Client: The target is a sulfotransferase family protein from Actinomycetes: MSGRVVILWSPPRCRSTAFARVMMERGDLTVVHEPFSNRAAVGRVAVGTGTARTDPELLGLLLELGAAGPVFVKDTTDYRYPELLADPRLAEAENTFIIRDPAEAIASHHAMNPDVTLPEIGFERCWELFEVLRERTGRAPVVVDSADLVARPAALIESYCAAVGLPFLAHALTWRPGQREEWSRTAAWHRDAAATTGIEARSGSYPATVHTDERLAAYDRHHRPFYDRLRAHKLEGEPGGQP

The starting binder is: MIEKLIKILEKIVEINLKDFEKAFEELKEAREELRKLKKEIKEAGKPEYKEALKIVKEVYDIVRKAFRSVEDENLEEAQLAQQGLKDILEELRK

In silico complex, binder last:
Amino acid sequence: MSGRVVILWSPPRCRSTAFARVMMERGDLTVVHEPFSNRAAVGRVAVGTGTARTDPELLGLLLELGAAGPVFVKDTTDYRYPELLADPRLAEAENTFIIRDPAEAIASHHAMNPDVTLPEIGFERCWELFEVLRERTGRAPVVVDSADLVARPAALIESYCAAVGLPFLAHALTWRPGQREEWSRTAAWHRDAAATTGIEARSGSYPATVHTDERLAAYDRHHRPFYDRLRAHKLEGEPGGQP
Amino acid sequence: MIEKLIKILEKIVEINLKDFEKAFEELKEAREELRKLKKEIKEAGKPEYKEALKIVKEVYDIVRKAFRSVEDENLEEAQLAQQGLKDILEELRK
């Protein structure tokens, strides 16, 4: 039994939920949704056999769960996790990142939370996490550019799986519309996701953008250097390759 | 200010989270009410509102997480957030 935890970190609104759906459709992973951000917001989270009230406790539970079988964790950097950053066991997990153009991510985030603050946009905190992990492991963590995920989903997912030591399972890129119980209960507002057969480009039309709102433009100026640094490490998906 | 917060919380704790579509709309409305309350307290800038502002900020953060959890169709996470809000409501009623 392989003991393994893979964590996908992202600033909010960078398609990490679609990525996590692919990992869920594999059928061979335990997928844990946003445990660190949930703990930060609510004060506690249940994972495996326990409940964690601190990030070190939570990391311990995730590593324990991973010892019983492969675990995929998806989480966001609209929070900062100082105790997690300080915990050397974080490097025992395979930490990876997904990013999106900040202008697009900011507009989407503002639509969900009009009071979104500069740090909550999350690229600076995402870079902080990347740097700590790079220093500890001596290698750059895997980074996914969500634009490449949208443009070449099979090639990019194949490269990601190879980079984190997982087999590529092509069936995970598509799912039957309405087959998941949770999707059928929320079809009215998740119809695009439930009706799709995989990762598709989604065009957001938002009333406020970095081009129409000075506060959002300032957020973009602040976060864009961190996005650029992360993007410099992105996986290069190979066109057309078949296993 | 606390009375407004209590009324908002009373609505949230009664939301049927198993109906994600309705829960999404109800949480969206609660988020907007909390955003306005937070802004109102912050703009008043009175020192006696400092503790109320802290509580409203805490509630607002949990509601934003509940809203995201419902968007992601994660019932257990949404219920965790709702229970956290119920705990705050009970403390405020003392």

Consultant: All structures and binding effects here are computed predictions rather than measurements.

Client: What does K65Q do, in the binder's third helix?

Consultant: Predicted binding is reduced. K65 forms a salt bridge with target E34, hydrogen-bonds to target S37 and lies against target N38 and A41. Glutamine is shorter and uncharged, so it probably cannot do the same work, though the mutant has no reliable modelled placement to confirm this. The starting design remains our baseline.

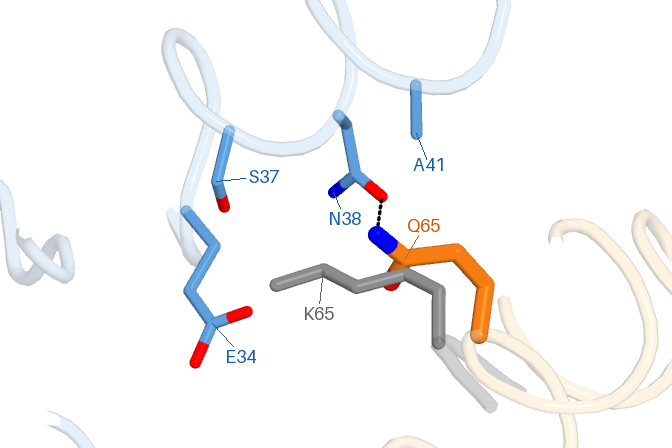
K65Q near target E34, S37, N38 and A41, with the old side chain gray, the new one orange and target residues blue. Dashes in these pictures mark polar contacts in a single prediction; the text goes by what most predictions agree on, which may be fewer bonds.

Client: And E73Q, in the loop after that helix?

Consultant: This change is also predicted to diminish binding. E73 rests against target W183 and H190. Glutamine keeps the size and removes the charge, but E73 has no salt bridge here and the mutant's position is uncertain, so the contacts leave the loss unexplained.

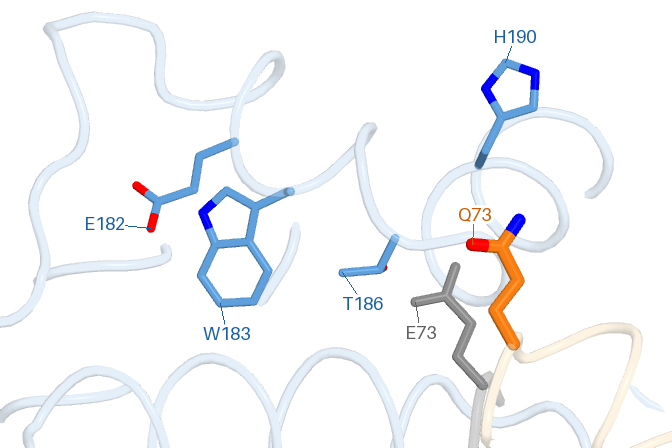
E73Q with target E182, W183, T186 and H190.

Client: What about D72T, at the end of helix 3?

Consultant: Predicted binding falls sharply. D72 sits near the similarly charged target E34, so removing its charge might look helpful. Yet the mutant cannot be placed on the target with confidence, and that contact offers no reason why.

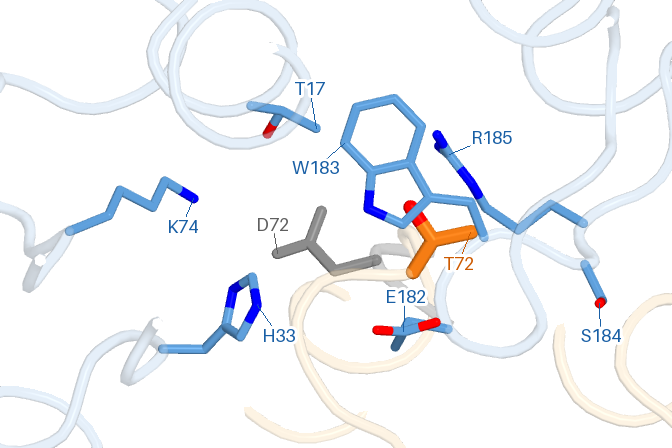
D72T amid target T17, H33, W183 and R185.

Client: Suppose we combine changes in helix 2 and the loop, R35V/E73D?

Consultant: The pair reduces predicted binding, so the baseline stays. R35 lies against target P114 and D115, and E73 against target W183 and H190. Shorter side chains may fail to reach these partners, but there is no dependable bound arrangement, and neither change can be blamed alone.

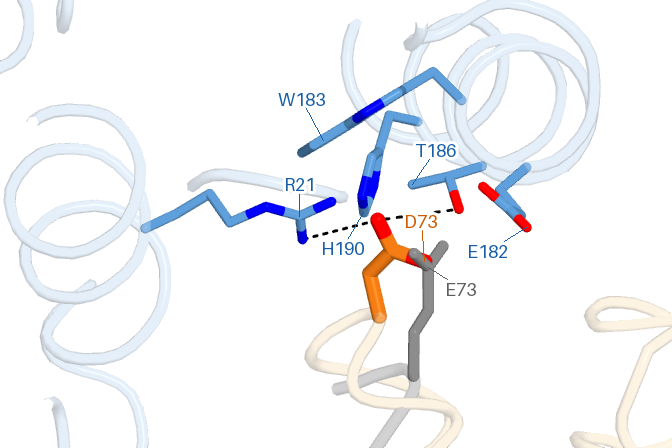
E73D with target R21, W183, T186 and H190.

Client: How does A81M fare, in helix 4?

Consultant: It is predicted to boost binding greatly. Alanine only grazes target V42, whereas methionine spreads across target N38, A41 and V42. Its long, flexible, nonpolar side chain probably fills space against this target helix. Elsewhere, binder R35 gains a salt bridge to target D115 and binder K65 a hydrogen bond to target N38, while binder F20 leaves target W189. This mutant becomes the baseline.

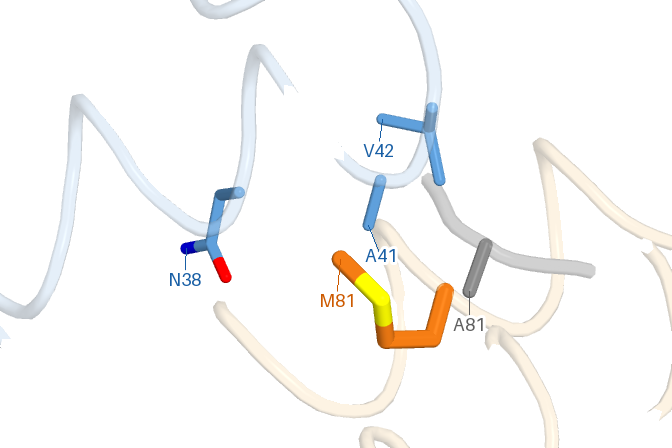
A81M beside target N38, A41 and V42.

Client: What happens with E58K, in helix 3?

Consultant: Predicted binding is improved. E58 has no consistent target contact, and lysine merely brushes target A41, so the benefit may be indirect. Reversing the charge could suit a site bearing the target acids E34, D78 and E120. Binder R64 also gains a salt bridge to target D78, and binder R31 and Y60 settle against target P114 and N113, respectively. E58K is carried forward.

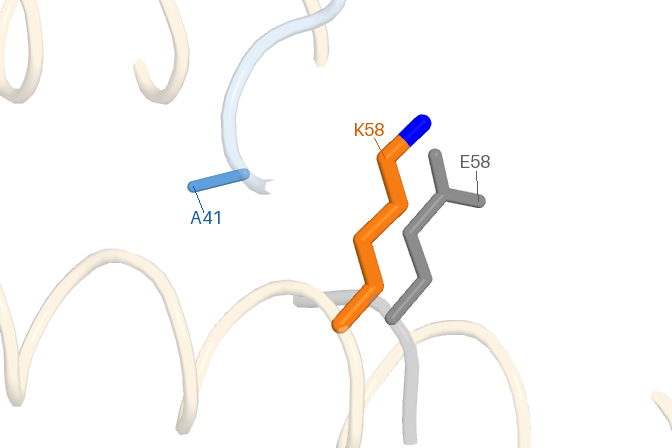
E58K beside target A41.

Client: And R64V/E77N, across helices 3 and 4?

Consultant: Together they improve predicted binding, and both join the baseline. Valine gives up the arginine's salt bridge to target D78 and hydrogen bond to target Y79, but still touches target N113. Asparagine keeps the hydrogen bond to target N38, meets target H33 and removes a negative charge near target E34. Relief of that repulsion is a plausible reason, although neither change is tested alone.

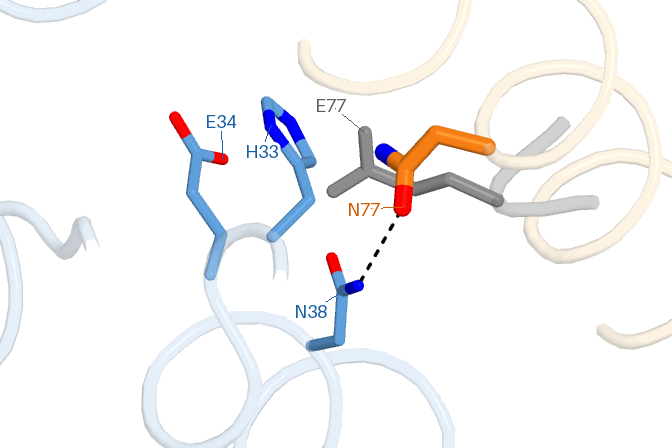
E77N with target H33, E34 and N38.

Client: What do aromatic rings do in those helices, with R68Y/N77F?

Consultant: They are predicted to diminish binding greatly, so neither is kept. Tyrosine trades the salt bridge with target D78 for a hydrogen bond to target H109 and contact with target R13. Phenylalanine lies against target H33, E34 and N38 but loses the hydrogen bond to N38. A bulky nonpolar ring may suit that polar patch poorly, though either change could be responsible.

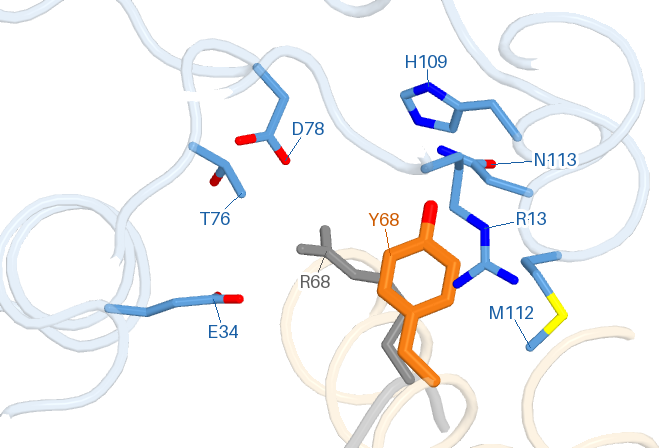
R68Y among target R13, D78, H109 and M112.

Client: How does E73Q behave on the present baseline?

Consultant: Predicted binding is essentially unchanged, and the baseline holds. Here E73 forms a salt bridge with target R185, while glutamine only skims target R185, T186 and W189. That bridge seems dispensable. Since the same change hurts the starting design, the improved interface may be better able to absorb it.

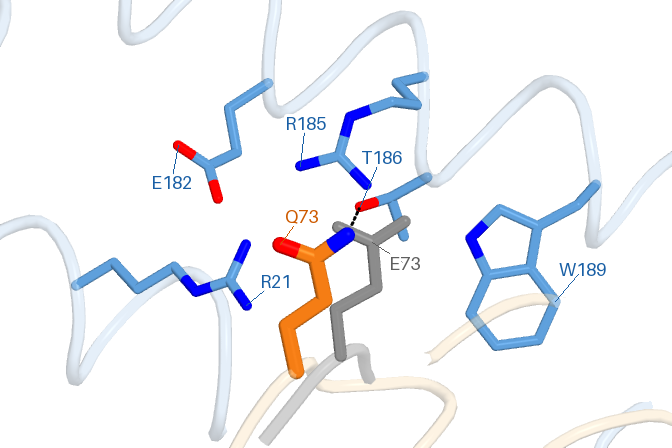
E73Q with target R185, T186 and W189.

Client: What about F20Y/E71Y, in helices 2 and 3?

Consultant: There is little difference in predicted binding, so the pair is left out. Y20 reaches target W189, where F20 has no lasting contact. Y71 loses the glutamate's salt bridge with target R13 and lies along target H190, A193, I199 and E200. Binder R68 also loses its bridge to target D78. New surface contact may roughly offset the lost charge pairing.

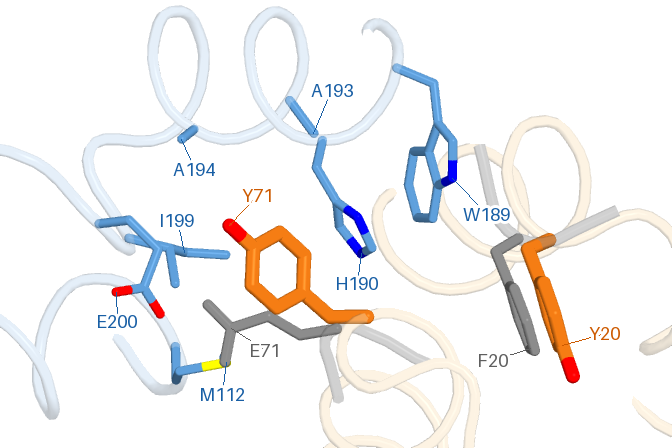
F20Y/E71Y with target W189, H190, A193, I199 and E200.

Client: And reversing a charge in helix 3, with R68E?

Consultant: Predicted binding stays about level, and R68 remains. Glutamate loses the salt bridge to target D78 but still leans on target M112. This suggests that losing the bridge is not enough to explain the large drop with R68Y/N77F.

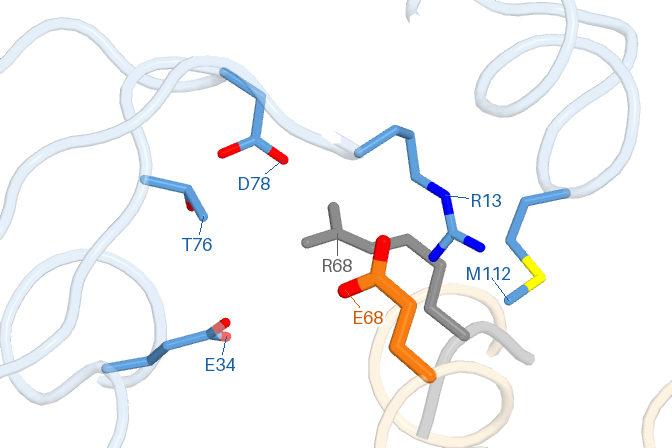
R68E near target R13, D78 and M112.

Client: What does the neighboring F67M do?

Consultant: It leaves predicted binding about the same, so the baseline stands. Both side chains rest on target M112, which suggests that nonpolar contact is sufficient here, with or without a ring.

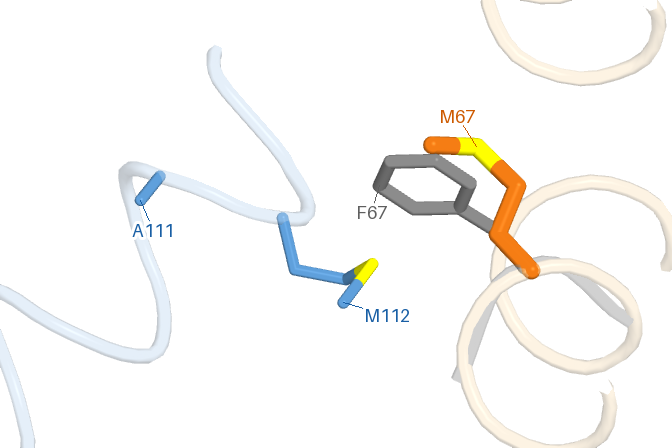
F67M beside target A111 and M112.

Client: How about D72T/L80Y, in helices 3 and 4?

Consultant: The pair has no clear effect on predicted binding and is not adopted. In this baseline D72 hydrogen-bonds to target T17 and, through its backbone, to target R21. Threonine only sits against T17. Tyrosine exchanges the leucine's contact with target N38 for a hydrogen bond to the backbone of target R44. D72T is very costly in the starting design, so either L80Y compensates or this baseline is more tolerant.

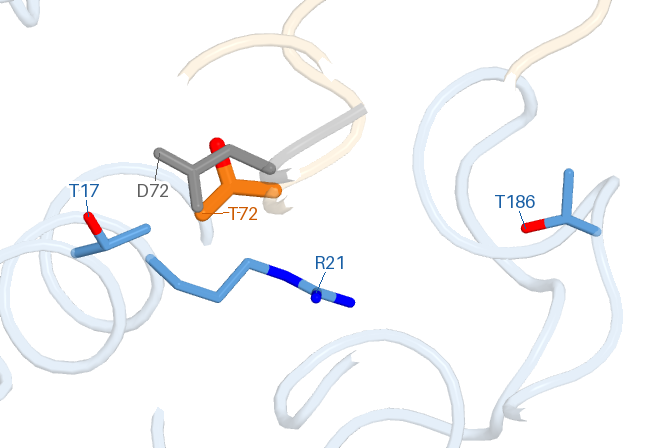
D72T with target T17, R21 and T186.

Client: What comes of E25V, in helix 2?

Consultant: Predicted binding hardly moves, and E25 stays. Neither side chain holds a contact with the target, which probably explains the indifference.

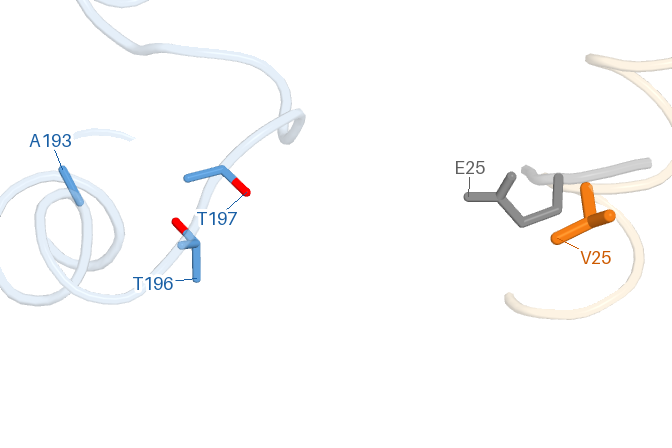
E25V with target A193, T196 and T197.

Client: And K28G, in the same helix?

Consultant: Predicted binding is effectively unchanged, so K28 stays too. Neither residue engages the target consistently. Glycine can destabilize a helix, but no such cost is evident in this prediction.

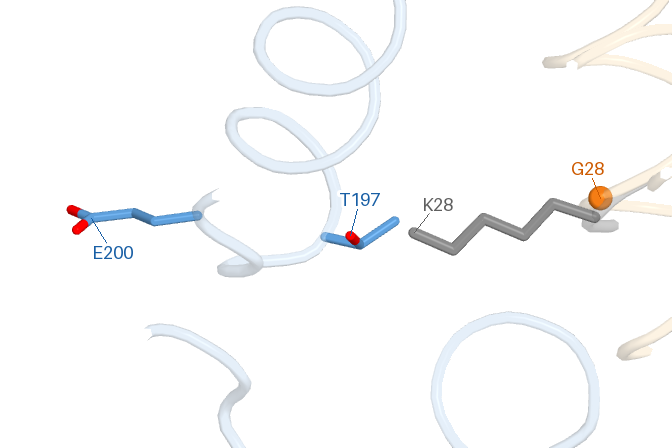
K28G with target T197 and E200.

Client: Which design comes out best overall?

Consultant: The one carrying E58K/R64V/E77N/A81M, with greatly improved predicted binding over the start and a confidently modelled interface. Its sequence is: MIEKLIKILEKIVEINLKDFEKAFEELKEAREELRKLKKEIKEAGKPEYKEALKIVKKVYDIVVKAFRSVEDENLENAQLMQQGLKDILEELRK

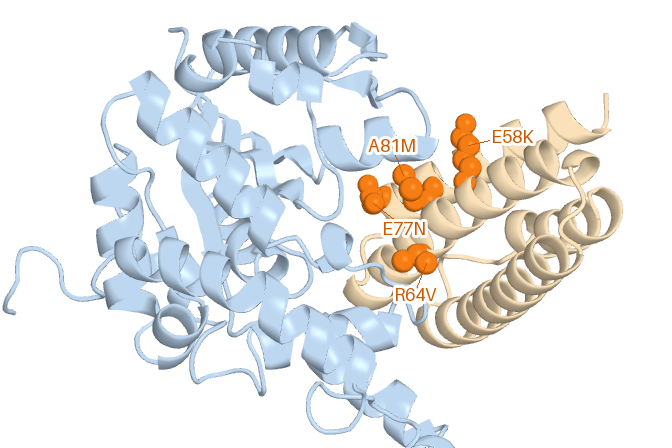
The whole complex, with the target pale blue, the binder pale orange and the side chains of E58K/R64V/E77N/A81M as orange spheres.

Client: So what does this target want from a binder?

Consultant: The predictions favor close coverage of the target helix bearing N38, A41 and V42. A long nonpolar side chain at binder position 81 has the clearest support, with binder I62 covering the same patch. They also favor lysine at 65, pairing with target E34, and lysine over glutamate at 58. A compact nonpolar residue at 64 and a neutral hydrogen-bonding one at 77 are supported as a pair.

Around this core, binder R31, R35, Y60 and F67 meet the target stretch from A111 to D115, with methionine serving about as well at 67. Binder E71, D72 and E73 reach target R13, T17 and R185, respectively. Keeping D72 and E73 is the safer choice, since replacements are tolerated only in the improved design.

The predictions argue against K65Q and against the aromatic pair R68Y/N77F. They also caution against assuming every salt bridge matters: in the best design, those made by binder R68 and E73 can each be lost with little change in predicted binding.